Target, an immunity protein 35 domain-containing protein from Snodgrassella (possibly one domain of it): MIKFTEALKLARNHISKMNISCEIVHIERFSEGWYFCYQSRNYLDTGNFSDILAGNAPIIVDKDTGVVINTVSAYPIE

Starting design, a 77-residue minibinder: MYYYFFYYLYSLKKLTKKQKKIFLKQLKWDQQLIPNIIKELRKKNGGDKEGQEQIRKAEFMYKMLEKMIEALEEMIN

Predicted starting complex, target first:
Amino acid sequence: MIKFTEALKLARNHISKMNISCEIVHIERFSEGWYFCYQSRNYLDTGNFSDILAGNAPIIVDKDTGVVINTVSAYPIE
Amino acid sequence: MYYYFFYYLYSLKKLTKKQKKIFLKQLKWDQQLIPNIIKELRKKNGGDKEGQEQIRKAEFMYKMLEKMIEALEEMIN
Repeated sequence: MIKFTEALKLARNHISKMNISCEIVHIERFSEGWYFCYQSRNYLDTGNFSDILAGNAPIIVDKDTGVVINTVSAYPIE
Repeated sequence: MYYYFFYYLYSLKKLTKKQKKIFLKQLKWDQQLIPNIIKELRKKNGGDKEGQEQIRKAEFMYKMLEKMIEALEEMIN
């Protein structure tokens, strides 16, 4: 079973590969591991609603394997 | 775009039931923020073109999230 610090590292690595700069804004433990909710850095810094992300699935890290699951990262609008 | 919604439906099949419930909670949280976002946009914008475009995008986002929530709830049941 991996530790939280490793799960966080894996989630941050996944976020770093995304086309839009994002920050983790919520972390929660559940039976399969952890999930990480994220938001665009531009929105967090400026409040410009054109930059908000919605409909993006949380990043899931499996506690036993460290597999990172994020199957819906597309935005509802362009 | 019809392709995005079809990709969304396909992607849901890969998730466990617990993962689907987590995503559903996120979708509902995102949707409930939109009315307040629109309210704030209307207060700050004097009807300029940029402000109206942001409102239009927020309204579209609300409707898209509604469809995504409905579909995900059907798959969980």

The site is mostly loops and strands. Binder helix 1 lies along target T71 to Y75. Helix 2 passes target E32, F30, Y35 and P58, crosses the loop around G55 and reaches F49, while helix 3 faces target I52, A54 and I77. Nothing here has been tested in the lab: the structures and all changes in binding come from computation. Swaps are always in the binder, and each variant is compared with the parent sequence, the best design up to that point.

The first variant is L15→R + T16→Q + F23→Y. L15 rests on target T71, T16 hydrogen-bonds to target E32, and F23 covers target G55, N56, A57 and V72. Predicted binding is sharply reduced. Y23 gains a hydrogen bond to the target's G55 backbone and R15 reaches target I69, but Q16 leaves the interface and binder Q19 also loses its bond to E32. Letting go of E32 may be the main cost.

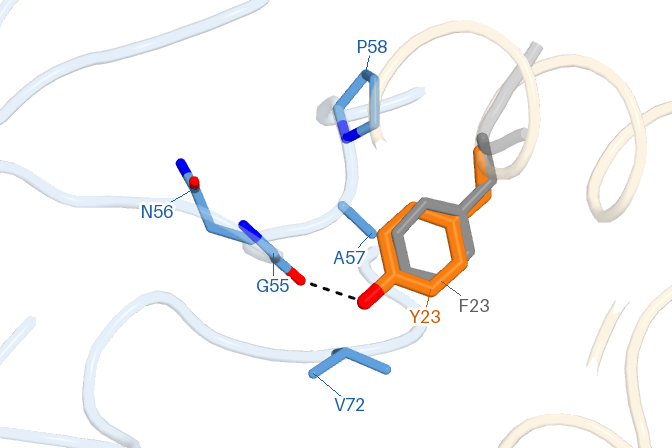
F23→Y beside target G55, N56, A57, P58 and V72, with the old side chain gray, the new one orange and target residues blue. These views use one predicted model apiece and draw its polar contacts as dashes; the text counts only contacts that most of the models share.

Q19→R + F23→Y + A58→F changes a glutamine that bonds to target E32 and touches I60, the same phenylalanine, and an alanine with no steady contact. Computed binding goes up, and this becomes the parent sequence. R19 forms salt bridges with target E32 and D62 and lies against F30, Y23 bonds to the G55 backbone, and F58 meets target F49 and I52. Charge pairing and added hydrophobic burial could both contribute.

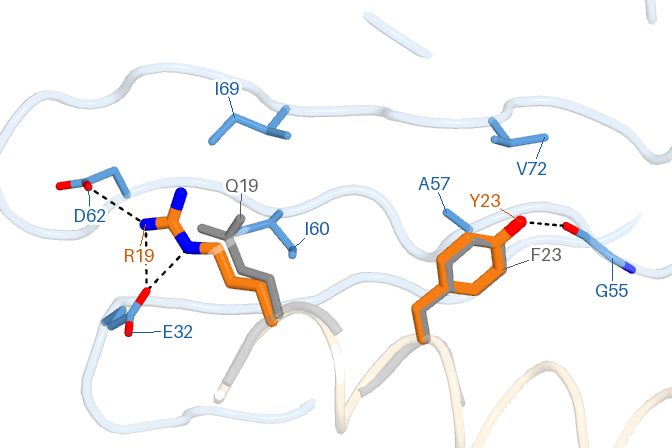
F23→Y and Q19→R with target E32, G55, A57, I60, D62 and V72.

In R19→K + F60→P + L65→F, the arginine holds those salt bridges, while F60 only grazes target Y75 and L65 target G55. The variant is expected to be a much weaker binder. It has no reliable modelled pose, so its contacts cannot be read. Proline lacks a backbone NH and may disrupt helix 3, though the other swaps could share the blame.

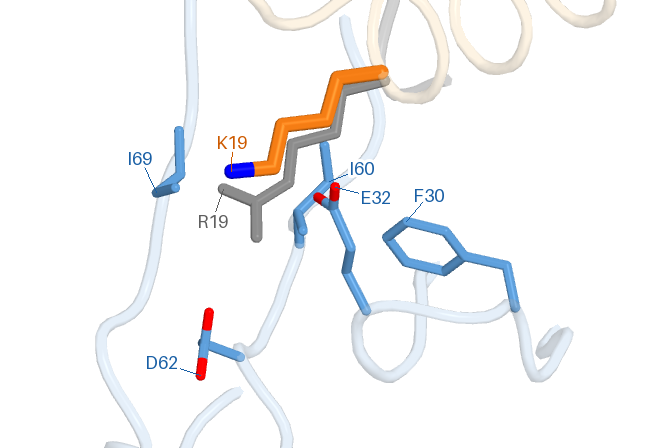
R19→K near target F30, E32, I60, D62 and I69.

I22→V + K28→Y shortens a side chain seated on target F30, Y35 and P58 and replaces a lysine outside the interface. Predicted binding is about the same, and the parent sequence stays. V22 keeps the same partners and Y28 finds none, suggesting that this patch accepts a smaller branched residue.

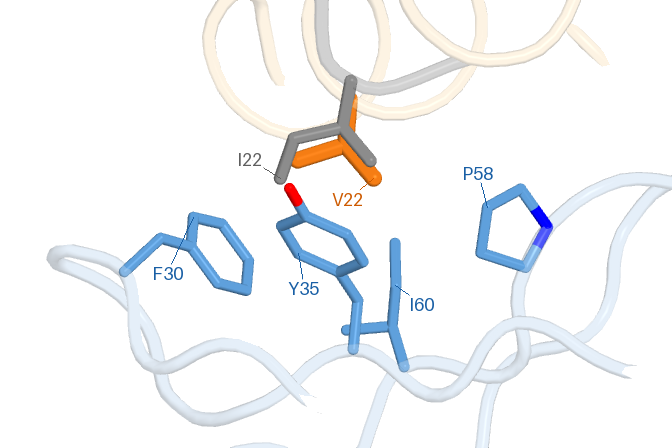
I22→V against target F30, Y35, P58 and I60.

Next is L12→A + F58→A + E59→K. L12 brushes target T71, F58 sits on target F49 and I52, and E59 has no lasting contact. Computed binding goes down. A58 still touches F49 but no longer reaches I52, and binder E40 comes off F49. Thinner coverage of this hydrophobic patch is the likely cause.

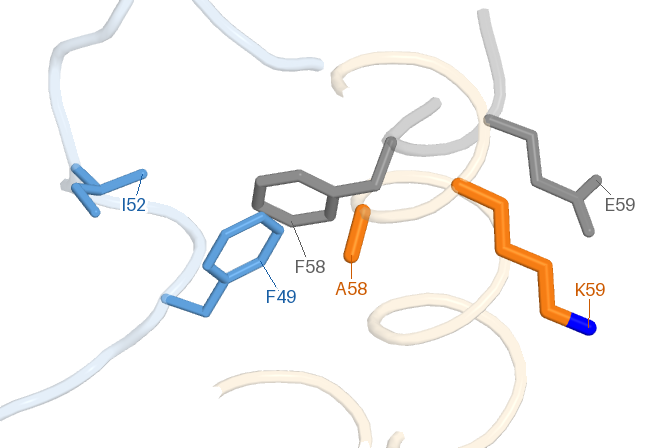
F58→A and E59→K with target F49 and I52.

L41→V + M61→W alters the residues lying on target F49 and Y75, respectively. Predicted binding is reduced. V41 stays on F49, and W61 keeps Y75 while adding packing and a backbone hydrogen bond at target I77. The contacts do not explain the drop, though valine is a poorer helix former and tryptophan may be too bulky here.

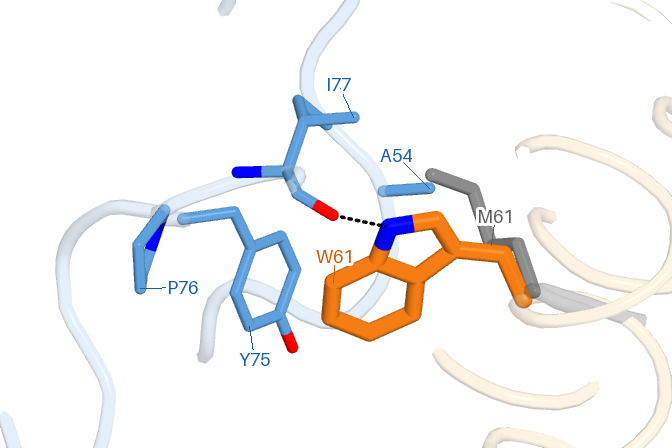
M61→W among target A54, Y75, P76 and I77.

R19→Q + I22→L + L27→N replaces the arginine paired with target E32 and D62, the isoleucine on target F30, Y35 and P58, and a leucine over target G55. Computed binding falls steeply. Q19 keeps a hydrogen bond to E32 but gives up the salt bridges and F30, L22 misses P58, and N27 hardly reaches G55. Binder Y23 also loses its backbone bond, so helix 2 probably fits less well along much of its length.

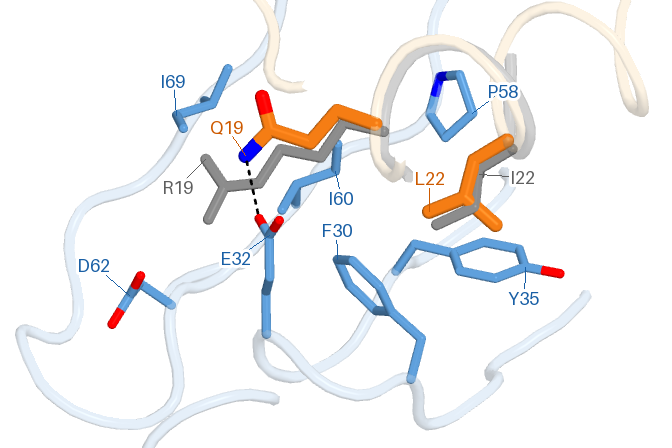
R19→Q and I22→L with target F30, E32, Y35, P58, I60 and D62.

In Y7→M + Q26→R, the tyrosine makes only light contact with target T71 and the glutamine leans on target P58. A far weaker binder is expected. R26 keeps P58 and adds a hydrogen bond to target N56, and M7 skims target V72. However, binder Y23 leaves V72 and binder K25 loses its bond to target Y35. The longer arginine may unsettle its neighbours.

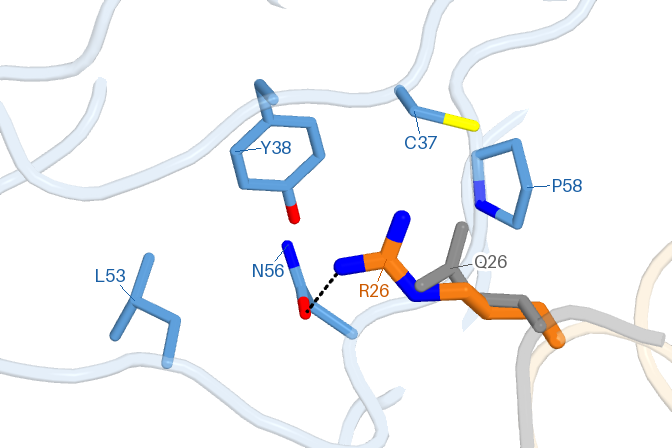
Q26→R near target C37, Y38, L53, N56 and P58.

I37→F + Q54→W + M61→F puts aromatic rings in place of I37 on target F49, Q54 at the edge of target N48 to S50, and M61 on target Y75. Predicted binding is greatly reduced. F37 adds target I52, W54 lies on target S50, I77 and E78, and F61 trades Y75 for A54 and I77. The new contacts give no clear explanation, although the rings may crowd the interface together.

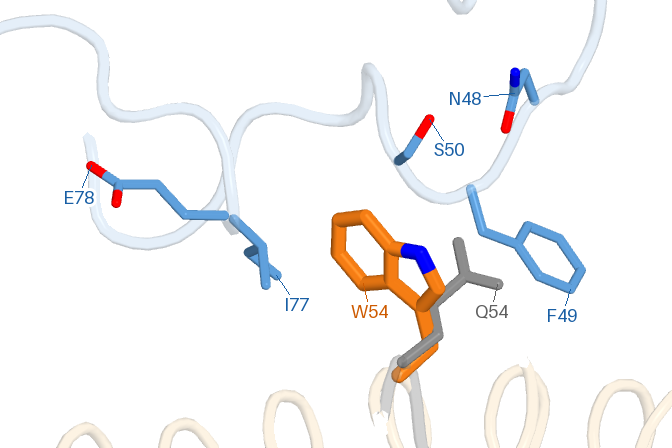
Q54→W with target N48, F49, S50, I77 and E78.

With L27→Y + E40→K + F58→L, the outgoing residues touch target G55, F49, and F49 with I52, in that order. Computed binding goes down a long way. The pose shifts: Y27 and K40 keep their partners, but L58 has no steady contact and binder Y23 loses its bond to the G55 backbone. Removing the ring at 58, or wedging one in at 27, could displace the binder.

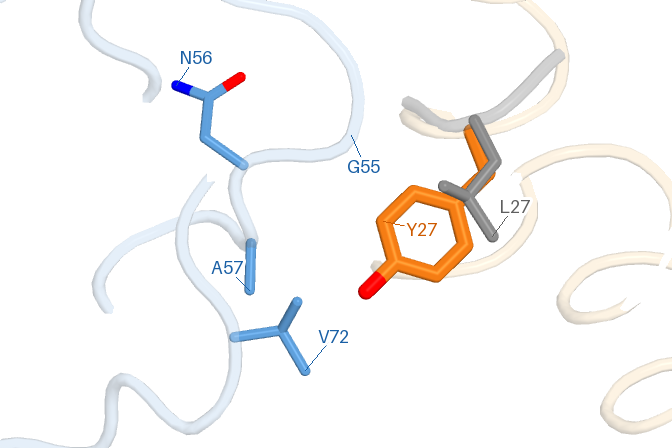
L27→Y beside target G55, N56, A57 and V72.

L12→A + M61→L changes the leucine that brushes target T71 and the methionine on target Y75. This variant is expected to be a stronger binder and takes over as the parent sequence. A12 makes no steady contact, whereas L61 nestles among target A54, Y75 and I77. Binder Y4 gains hydrogen bonds to the target backbone at G55 and S73. A compact leucine plausibly lets this region close up, though L12→A may help too.

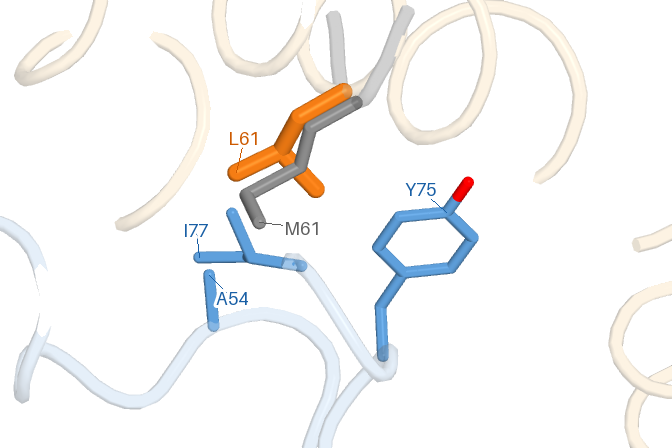
M61→L among target A54, Y75 and I77.

K25→W + Q54→A + F60→Q replaces a lysine bonded to target Y35, a glutamine skimming target F49 and S50, and a phenylalanine now lying on target Y75. Predicted binding is much reduced. W25 only grazes target C37, A54 and Q60 lose touch with the target, and binder Y4 drops its newly gained bonds. These losses probably add up.

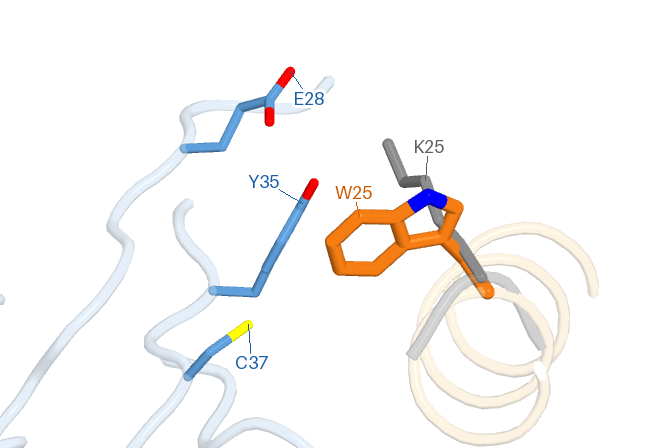
K25→W near target E28, Y35 and C37.

In I37→V + F58→Y, both original residues contact target F49, and F58 also reaches target I52 and I77. Computed binding drops heavily. V37 comes off F49, and Y58 keeps F49 but exchanges the isoleucines for target Y43. The hydroxyl may be unwelcome in this nonpolar spot, and valine may be too short.

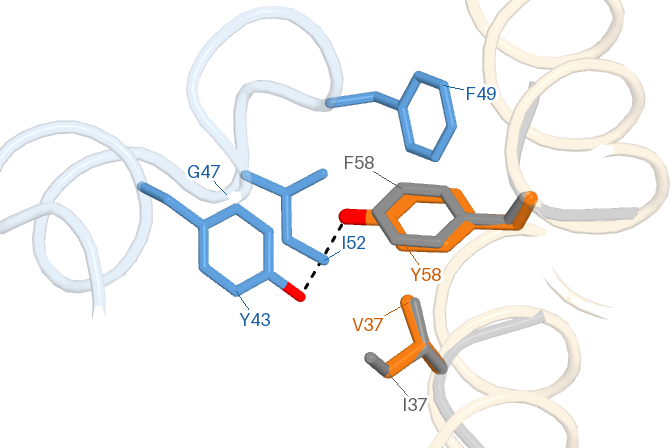
F58→Y and I37→V with target Y43, G47, F49 and I52, the old binder laid onto the new pose.

I22→V + F60→Y revisits the residues on target F30, Y35 and P58 and on target Y75. Predicted binding is essentially unchanged, and neither swap is kept. Both new side chains retain their partners, which suggests that valine again suffices at 22 and that there is room for a hydroxyl at 60.

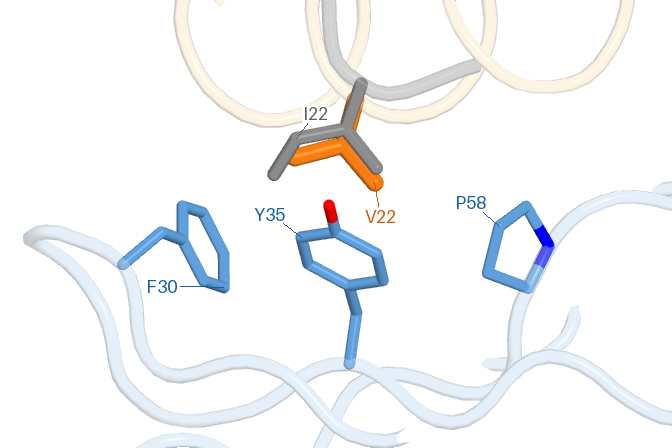
I22→V against target F30, Y35 and P58.

M1→S + S11→T + L33→M involves a terminal residue with no steady contact, a serine on target T71 and a leucine just touching target I52. The result is expected to be a much weaker binder. S1 stays free, T11 remains on T71 and M33 settles on I52, but binder Y4 loses its hydrogen bonds to the target backbone. Branching at 11 might nudge helix 1, although the cause is uncertain.

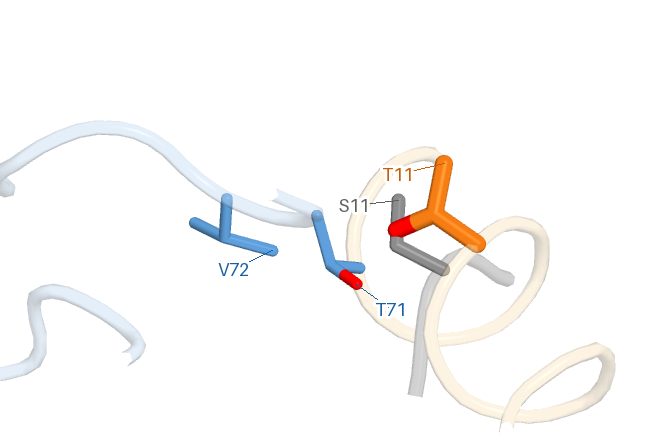
S11→T beside target T71 and V72.

In Y4→W + Y7→N + R19→H, Y4 bonds to the target backbone at G55, S73 and Y75, Y7 does so at T71 and S73, and R19 pairs with target E32 and D62. Computed binding holds roughly level, so the parent sequence stands. W4 lies on target V72, Y75 and P76 without those bonds, and N7 loses contact. H19 keeps target F30 and I60 and hydrogen-bonds to E32. The tolerance is hard to explain from the contacts, but ring packing may compensate.

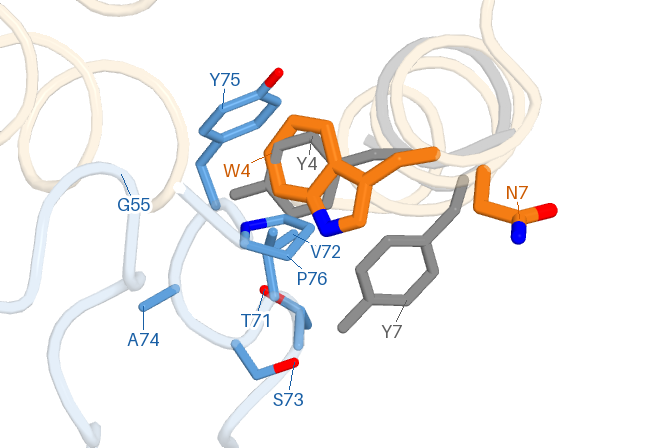
Y4→W and Y7→N with target G55 and T71 to P76.

The best design overall carries L12→A + Q19→R + F23→Y + A58→F + M61→L. Its modelled interface is confident, and it is expected to be a much stronger binder than the starting design.

Final sequence: MYYYFFYYLYSAKKLTKKRKKIYLKQLKWDQQLIPNIIKELRKKNGGDKEGQEQIRKFEFLYKMLEKMIEALEEMIN

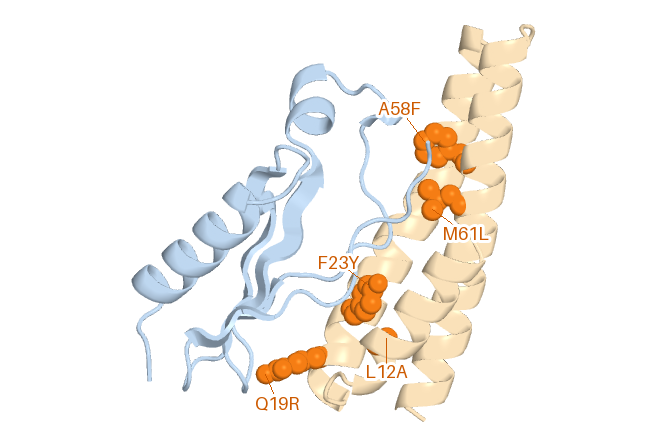
The final complex, with the target pale blue, the binder pale orange and side chains that differ from the start as orange spheres.

Against this target, the predictions favor well-fitted hydrophobic side chains: phenylalanine at binder 58, with I37 nearby, for target F49 and I52; leucine at 61 for target A54, Y75 and I77; and isoleucine or valine at 22 for target F30, Y35 and P58. Binder 60 accepts phenylalanine or tyrosine against target Y75.

Among polar contacts, they favor arginine at binder 19, touching target F30 while pairing with E32 and D62, although histidine is tolerated in one combination. Y23 bonds to the target's G55 backbone, and T16 and K25 to target E32 and Y35. Y4 and Y7 also bond to the target backbone, but appear replaceable in that same combination.

The predictions disfavor variants with aromatics at binder 61, with alanine, leucine or tyrosine at 58, or with proline in helix 3, and extra contacts alone do not ensure better computed binding. Since every variant combines swaps, these preferences for single positions remain inferences.